The starting design was a 64-residue minibinder directed at a DUF3293 domain-containing protein from Pseudoalteromonas.

Target sequence: MVSEQLWETYQQVYFQPCDLRNSYLPRNVGQNFVRSGAIISIWNPRGQICTQRKNRLFAQKAIYRLKCQGWRYSFLWGGDKHMHYKELSVFVFCPLHSAVRLAKQNQQLAFYFIDKAGALWLINTNANEHKQRVCKLAKYRVVNMGIKKANLAVSKPL

Starting binder sequence: NYFFRAMGADEKTQKEIKKTFKENGMDKAQIHFIMKSVQQEYKEKGLSNEEILKLVKEKVKKSK

In silico complex, binder last:
């Protein structure tokens, strides 16, 4: 269940490229944010804070599913503007209906979707009509890089 | 709230944390992210009440 407070907090999420040595990230990362796709956390299922060890296992399972299902994806951190808190997430090149399924498989209370206009949406996983546009252009929610020059690094498999 | 119960923070520590957030003008989202981060460290290694408060203060400072 997504509380009002949690929903408001989710509207303040920023994304940071992951520095991964085995990058799956396309070199035109800024263009990826103008294409349809989802950002889905692969840590802390059901919104419950877990240890690093548990989250590594959850992430490994999520990555395995993405590979087996043939999805193109890249890694990023999702958290507050200053990354005091951050969760490992994936950007998946998929349509919205697939994003919903992926978010459910990862037991995420909500996920983000970038529409064709590049807008960033927050969507309740189990009540998709409950959605909010949180930013006109998703690139404005990327930190540590210029908005136009954002790079999304791919995490090494955990 | 939930975070205080999850970490076993005593009333004195809860009051000091709330005071810290109020004195520094933290909004609800900032508070929520900071407490998530503190809880994450608590889950990793356990923290005394004094350590919890110290960590909150450090994260509040970095948020400015």
């Amino acid at each position: 269940m997504v509380s009002e407070q949690l929903w408001e907090t989710y509207q303040q999420v920023y994304f940071q490229p992951c520095d991964l040595r085995n990058s799956y990230l396309p070199r035109n990362v800024g263009q990826n944010f103008v294409r349809s796709g989802a950002i889905i956390s692969i840590w802390n299922p059901r919104g419950q804070i877990c240890t690093q060890r548990k989250n590594r296992l959850f992430a490994q399972k999520a990555i395995y599913r993405l590979k087996c299902q043939g999805w193109r994806y890249s890694f990023l951190w999702g958290g507050d503007k200053h990354m005091h808190y951050k969760e490992l997430s994936v950007f998946v090149f998929c349509p919205l209906h697939s994003a919903v399924r992926l978010a459910k498989q990862n037991q995420q209370l909500a996920f983000y979707f970038i529409d064709k206009a590049g807008a960033l949406w927050l969507i309740n996983t189990n009540a998709n009509e409950h959605k909010q546009r949180v930013c006109k252009l998703a690139k404005y929610r990327v930190v540590n890089m210029g908005i136009k020059k954002a790079n999304l690094a791919v995490s090494k498999p955990l | 709230n939930y975070f205080f119960r999850a970490m076993g923070a005593d009333e004195k520590t809860q009051k000091e944390i709330k005071k810290t957030f109020k004195e520094n003008g933290m909004d609800k989202a900032q508070i929520h992210f900071i407490m998530k981060s503190v809880q994450q460290e608590y889950k990793e290694k356990g923290l005394s009440n004094e350590e919890i408060l110290k960590l909150v203060k450090e994260k509040v400072k970095k948020s400015k």

The binder met the target along its third helix. At one end, binder A29 and H32 lay against a target helix carrying L6, T9 and Q12, with F33 lodged between that helix and target G79, D80 and Y85. Binder K36 and S37 also touched Y85, while K36, Q39, Q40 and K43 gathered around I49 in a target loop. At the far end, binder E44 reached target Q52.

All structures were computed, and every gain, loss or lack of change in binding was a prediction rather than a measurement. Each variant was compared with the working design, the best one up to that point.

## Variant 1: Q40N

Binder Q40 rested against target I49, and Q40N shortened it by one methylene while keeping the amide. The variant was a far poorer predicted binder and was dropped. It could not be placed reliably on the target, so its contacts were unknown. Glutamine's extra reach may have been needed to meet the I49 loop.

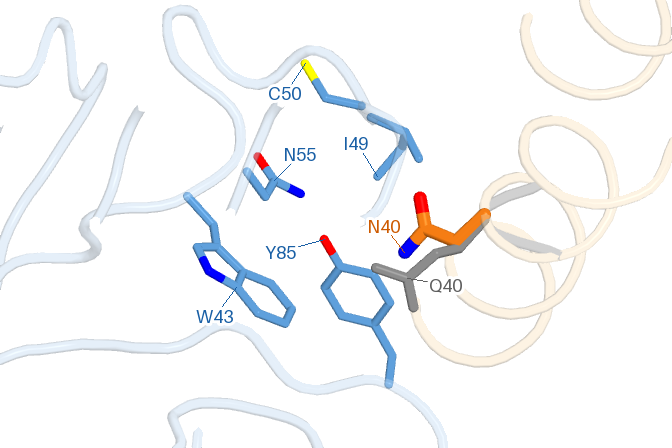
Q40N overlaid on the earlier pose near target W43, I49 and Y85, with the old side chain gray, the new one orange and target residues blue. Throughout, dashed lines are the polar contacts of just the one model drawn; the text counts only contacts that most of the models share.

## Variant 2: F33E and Q40L

F33E put an acid in place of the ring that touched target T9, Q12, G79, D80 and Y85, while Q40L made the neighbor of target I49 nonpolar. Together they were predicted to diminish binding greatly, and no dependable complex emerged. Burying a carboxylate near target D80 would plausibly be costly, but the loss could not be assigned to either substitution.

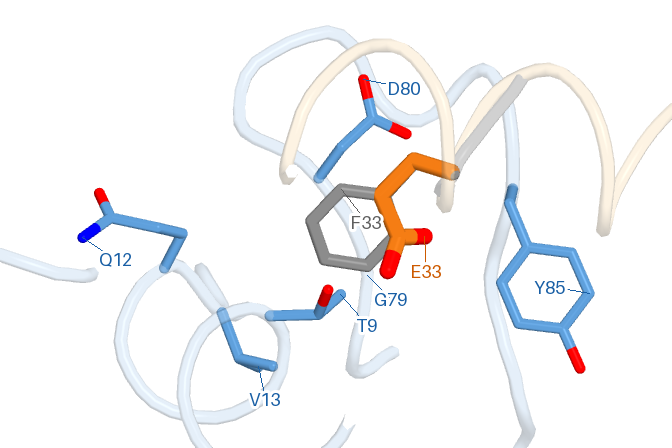
F33E overlaid on the earlier pose among target T9, Q12, D80 and Y85.

## Variant 3: Q40E

Q40E kept the length of the side chain beside target I49 but exchanged its amide for a carboxylate. Predicted binding fell steeply, and the binder's position became uncertain. Length alone was evidently insufficient. Since both asparagine and glutamate fared badly, the site probably needed reach and a neutral amide together.

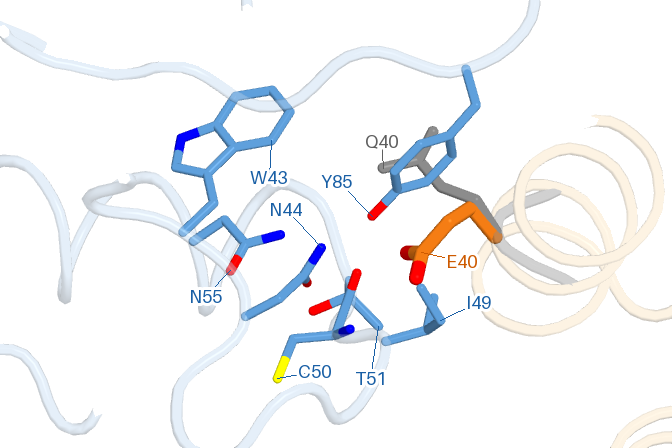
Q40E overlaid on the earlier pose near target I49, C50 and N55.

## Variant 4: E44Y

Binder E44 lay against target Q52 and hydrogen-bonded to its backbone. E44Y introduced an aromatic ring there and gave a much poorer predicted binder, with no trustworthy placement. A carboxylate is well suited to accepting a hydrogen bond from a backbone NH, and the bulkier tyrosine probably could not reproduce that geometry.

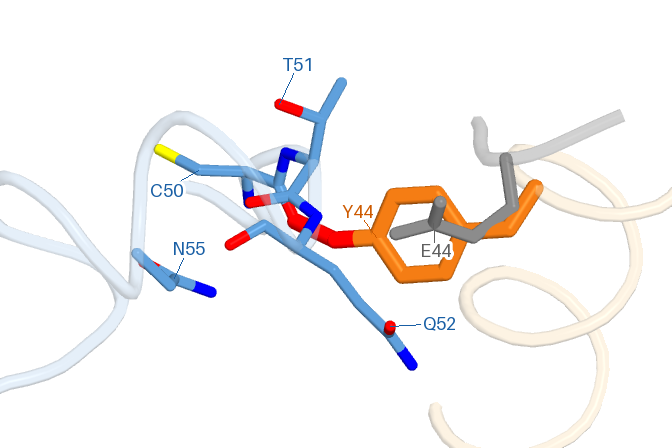
E44Y beside target C50, T51, Q52 and N55.

## Variant 5: F33M

F33M replaced the ring between target T9, Q12, G79, D80 and Y85 with a flexible, still hydrophobic chain. This alone was predicted to diminish binding severely, leaving the complex poorly defined. Hydrophobicity was apparently not enough, perhaps because a flat, rigid ring could cover both the target helix and the Y85 region as methionine could not.

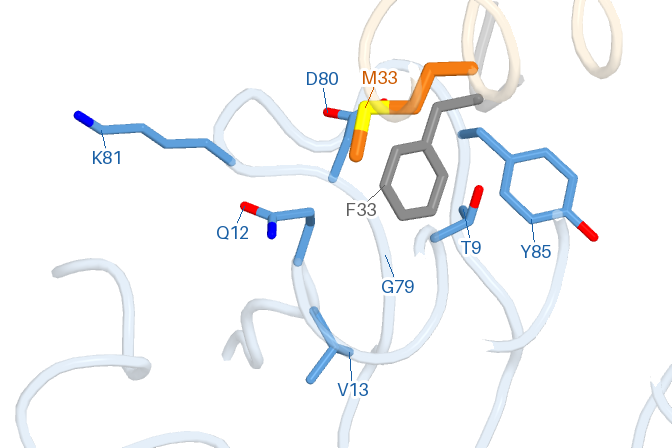
F33M among target T9, Q12, G79, D80 and Y85.

## Variant 6: A29R

The methyl group of binder A29 touched target Q12, and A29R put a long, positively charged side chain in its place. The result was a far poorer predicted binder that found no convincing position. Alanine often sits where helices approach closely, so arginine may have lacked room. The starting design remained the working design.

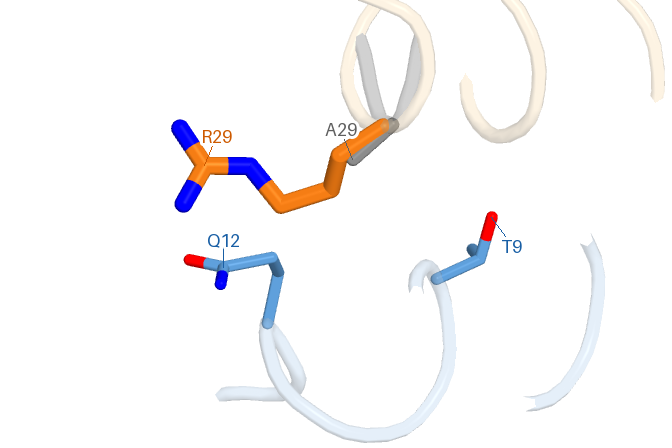
A29R overlaid on the earlier pose beside target T9 and Q12.

## Variant 7: K43L and K59S

K43L replaced a lysine lying against target I49, and K59S shortened a residue in the binder's fourth helix that had no consistent target contact. The pair was predicted to boost binding, and both entered the working design.

L43 touched target C50 as well as I49, while S59 just grazed target H84. Leucine plausibly suited the nonpolar I49 side chain, and serine may have left more room near H84. Neither was tested alone, so the gain belonged to the pair.

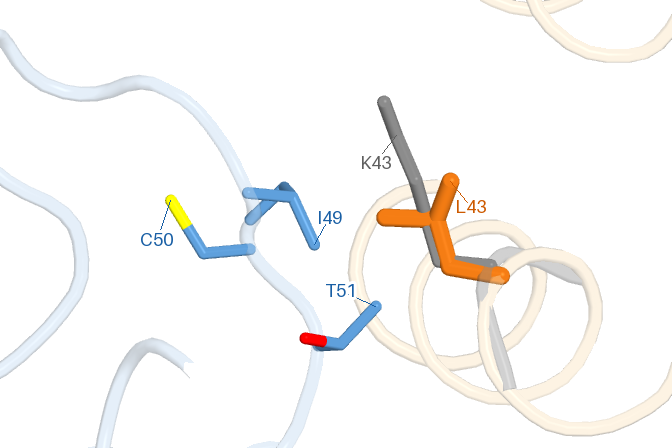
K43L beside target I49, C50 and T51.

## Variant 8: H32Y

Binder H32 contacted target L6 and T9 and hydrogen-bonded to T9. H32Y enlarged its ring, producing a poorer predicted binder that was set aside.

Y32 still touched L6 and T9, without the hydrogen bond. Elsewhere, binder F33 lost contact with target Q12, and binder K36 gained a salt bridge to target E87. The large, rigid ring may have shifted the helix at a cost that the new salt bridge did not repay.

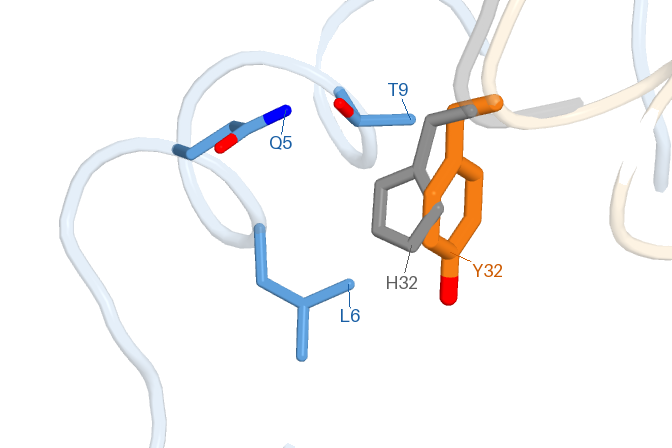
H32Y against target Q5, L6 and T9.

## Variant 9: K28N

Binder K28 only brushed target E8, and K28N exchanged it for a short, neutral amide. This made a better predicted binder and was carried forward.

N28 hydrogen-bonded to E8 and to the backbone of target Q5. Lysine near glutamate looks attractive, but a mobile, solvent-exposed charge may contribute little. Asparagine probably supplied better-positioned polar contacts with less flexibility to lose.

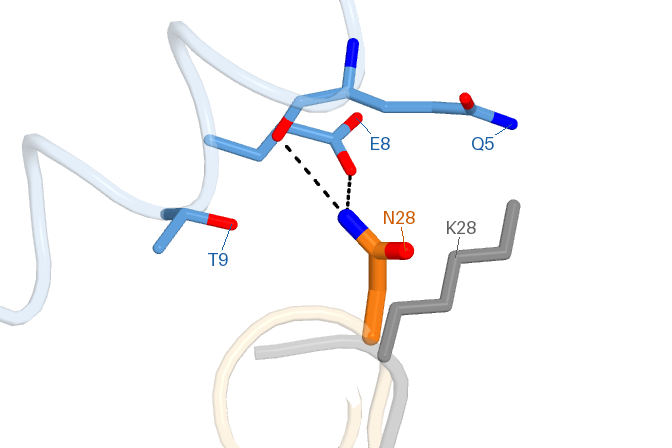
K28N near target Q5, E8 and T9.

## Variant 10: H32M

H32M put a flexible, nonpolar chain in place of the histidine that touched target L6 and hydrogen-bonded to T9. Predicted binding rose, and M32 joined the working design.

Methionine lay against target Q5 and T9. Like tyrosine, it gave up the hydrogen bond, so that loss alone could not explain the H32Y result. Fit seemed to matter more, with methionine presumably able to follow the surface of the target helix.

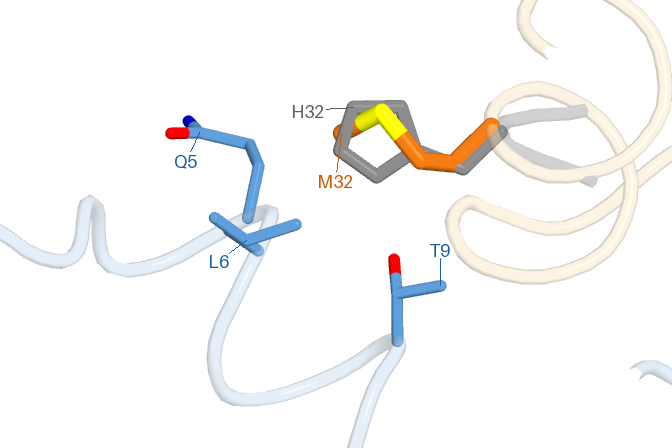
H32M against target Q5, L6 and T9.

## Variant 11: K36L

Binder K36 lay across target I49 and Y85. K36L made it shorter, branched and uncharged, and was predicted to diminish binding sharply, so lysine stayed.

L36 touched the same residues, leaving the loss unexplained by the contacts. Lysine can offer a hydrocarbon stem to nonpolar neighbors while keeping its charged tip in water, and either its length or its charge may have mattered.

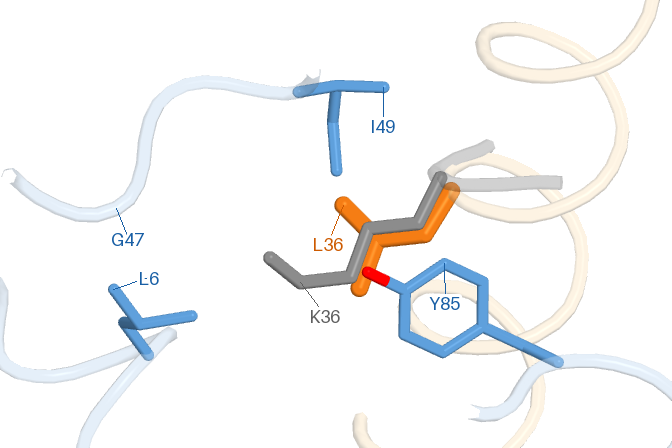
K36L near target L6, G47, I49 and Y85.

## Variant 12: K62Q

In the working design, K62 on the binder's fourth helix touched target H84. K62Q removed its charge and left predicted binding essentially unchanged, so it was not adopted. Q62 kept the contact and added a hydrogen bond to H84. That bond may simply have replaced an equally good one to water.

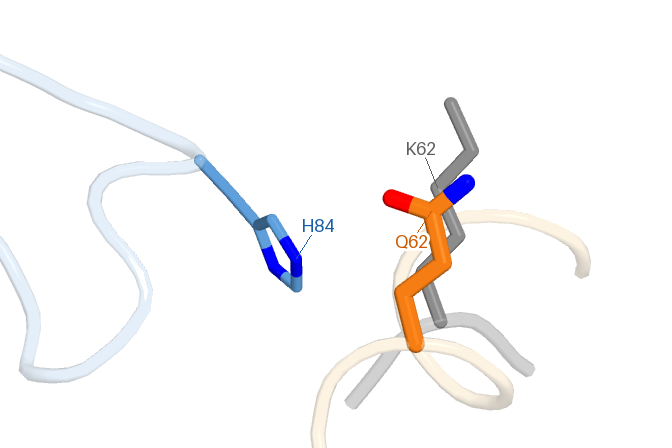
K62Q beside target H84.

## Variant 13: F33H and L43R

F33H put a smaller, polar ring at the position touching target T9, Q12, G79, D80, Y85 and, by now, V13. L43R returned a positive charge to the position against target I49 and C50. The combination was a much poorer predicted binder with no reliable placement. Both substitutions made nonpolar contacts more polar, which probably hurt, though their effects could not be separated.

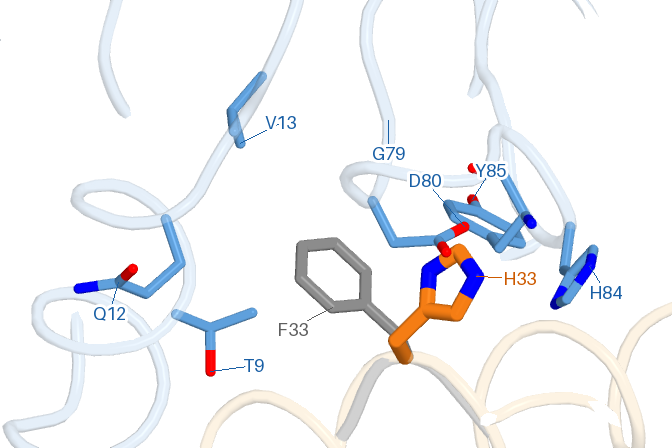
F33H overlaid on the earlier pose among target T9, Q12, V13 and Y85.

## Variant 14: S37F

Binder S37 touched target Y85, and S37F replaced its small hydroxyl side chain with an aromatic ring. The substitution was predicted to boost binding and became part of the working design.

F37 contacted both H84 and Y85 of the target, and binder S59 settled against H84 too. Serine had probably left space unfilled beside these aromatic residues, which offered phenylalanine a broad surface.

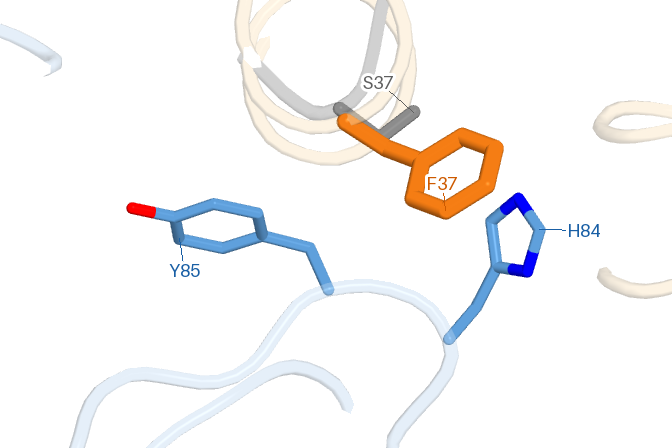
S37F against target H84 and Y85.

## Variant 15: A29I

A29I added branched, nonpolar bulk where binder alanine met target Q12. It yielded a poorer predicted binder and was not kept.

I29 reached target E8 and T9 as well as Q12, but binder N28 lost its hydrogen bond to E8. As with arginine, the larger residue probably crowded a close approach between helices. Touching more of the target did not amount to fitting it better.

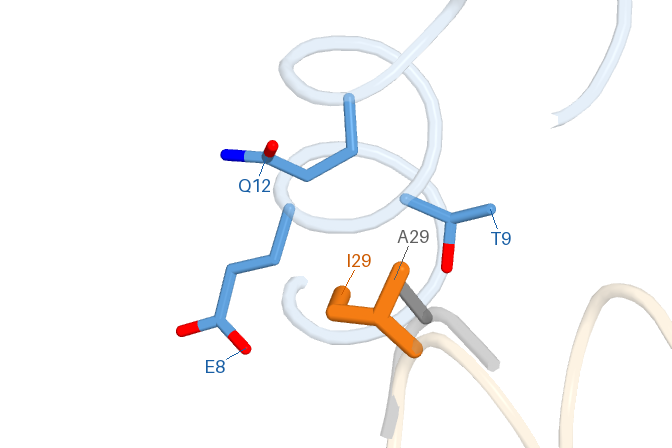
A29I beside target E8, T9 and Q12.

## Variant 16: F33L

F33L placed a smaller aliphatic side chain amid target T9, Q12, V13, G79, D80 and Y85. Predicted binding dropped drastically, and the binder had no well-defined seat. Together with F33M, this suggested that the site required phenylalanine's size and flat shape as well as its hydrophobicity.

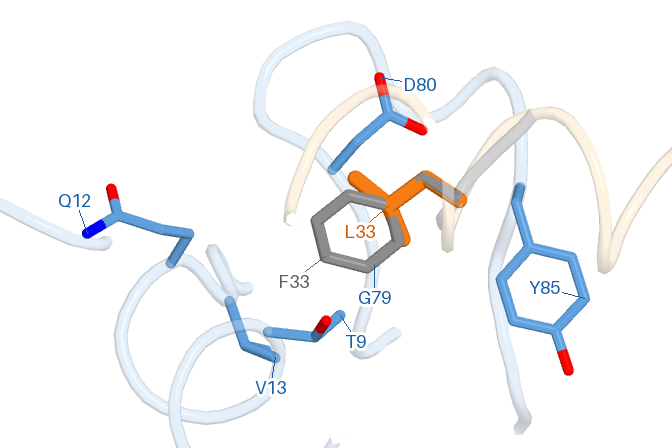
F33L overlaid on the earlier pose among target T9, Q12, V13 and Y85.

## Variant 17: K36L

K36L again replaced the binder lysine spanning target I49 and Y85, this time with F37 next door. The variant was once more a far poorer predicted binder. Leucine retained both contacts, so these again offered no explanation, but the preference for lysine held with either neighbor.

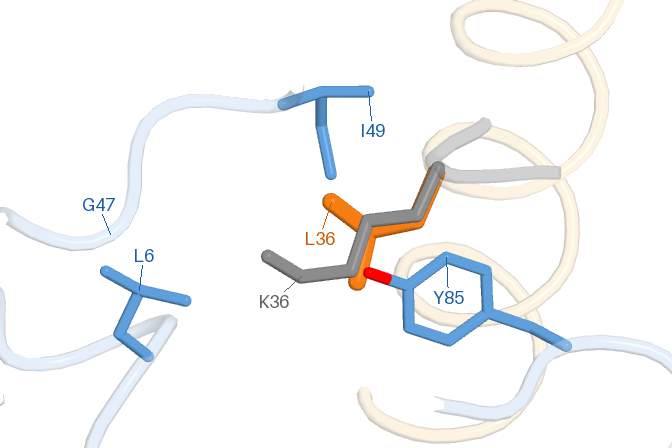
K36L near target L6, G47, I49 and Y85.

## Variant 18: K64L

K64, the binder's last residue, lay in a loop and only grazed target H82. K64L made it hydrophobic, with no appreciable effect on predicted binding, and lysine was retained. L64 made no lasting target contact, as might be expected of a mobile chain end.

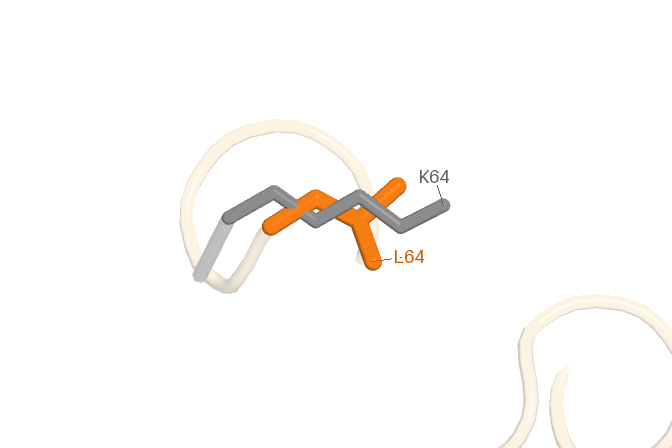
K64L, with no target residue close enough to be drawn.

## The final design

The best design was variant 14, carrying K28N, H32M, S37F, K43L and K59S. It was a far better predicted binder than the start, and its interface was modelled with confidence.

Final binder sequence: NYFFRAMGADEKTQKEIKKTFKENGMDNAQIMFIMKFVQQEYLEKGLSNEEILKLVKESVKKSK

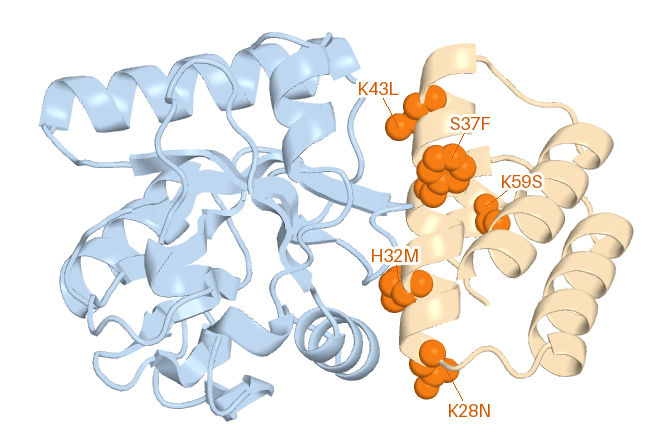
The final complex, with the target pale blue, the binder pale orange and the side chains that differ from the start as orange spheres.

## What the predictions favored

Against the target helix running from Q5 to Q12, the predictions favored a close fit: a short amide at binder position 28 to hydrogen-bond with E8, a small alanine at 29 and a flexible methionine at 32.

In the middle, they favored phenylalanine at binder position 33, between that helix and target G79, D80 and Y85, and another at 37 against target H84 and Y85. Lysine was preferred to leucine at 36 despite its nonpolar neighbors.

Around target I49 and C50, they favored leucine at binder position 43, adopted together with serine at 59, which ended up hydrogen-bonded to target H84. Binder Q39 also touched I49 but was never varied. Glutamate at 44 was favored for the backbone of target Q52, and glutamine at 40, although Q40 was not among the final design's target contacts.

The predictions argued against bulk at binder position 29, tyrosine at 32 or 44, aliphatic replacements for F33, leucine at 36, and shortening or charging Q40. The substitutions tried at 62 and 64 offered no predicted gain.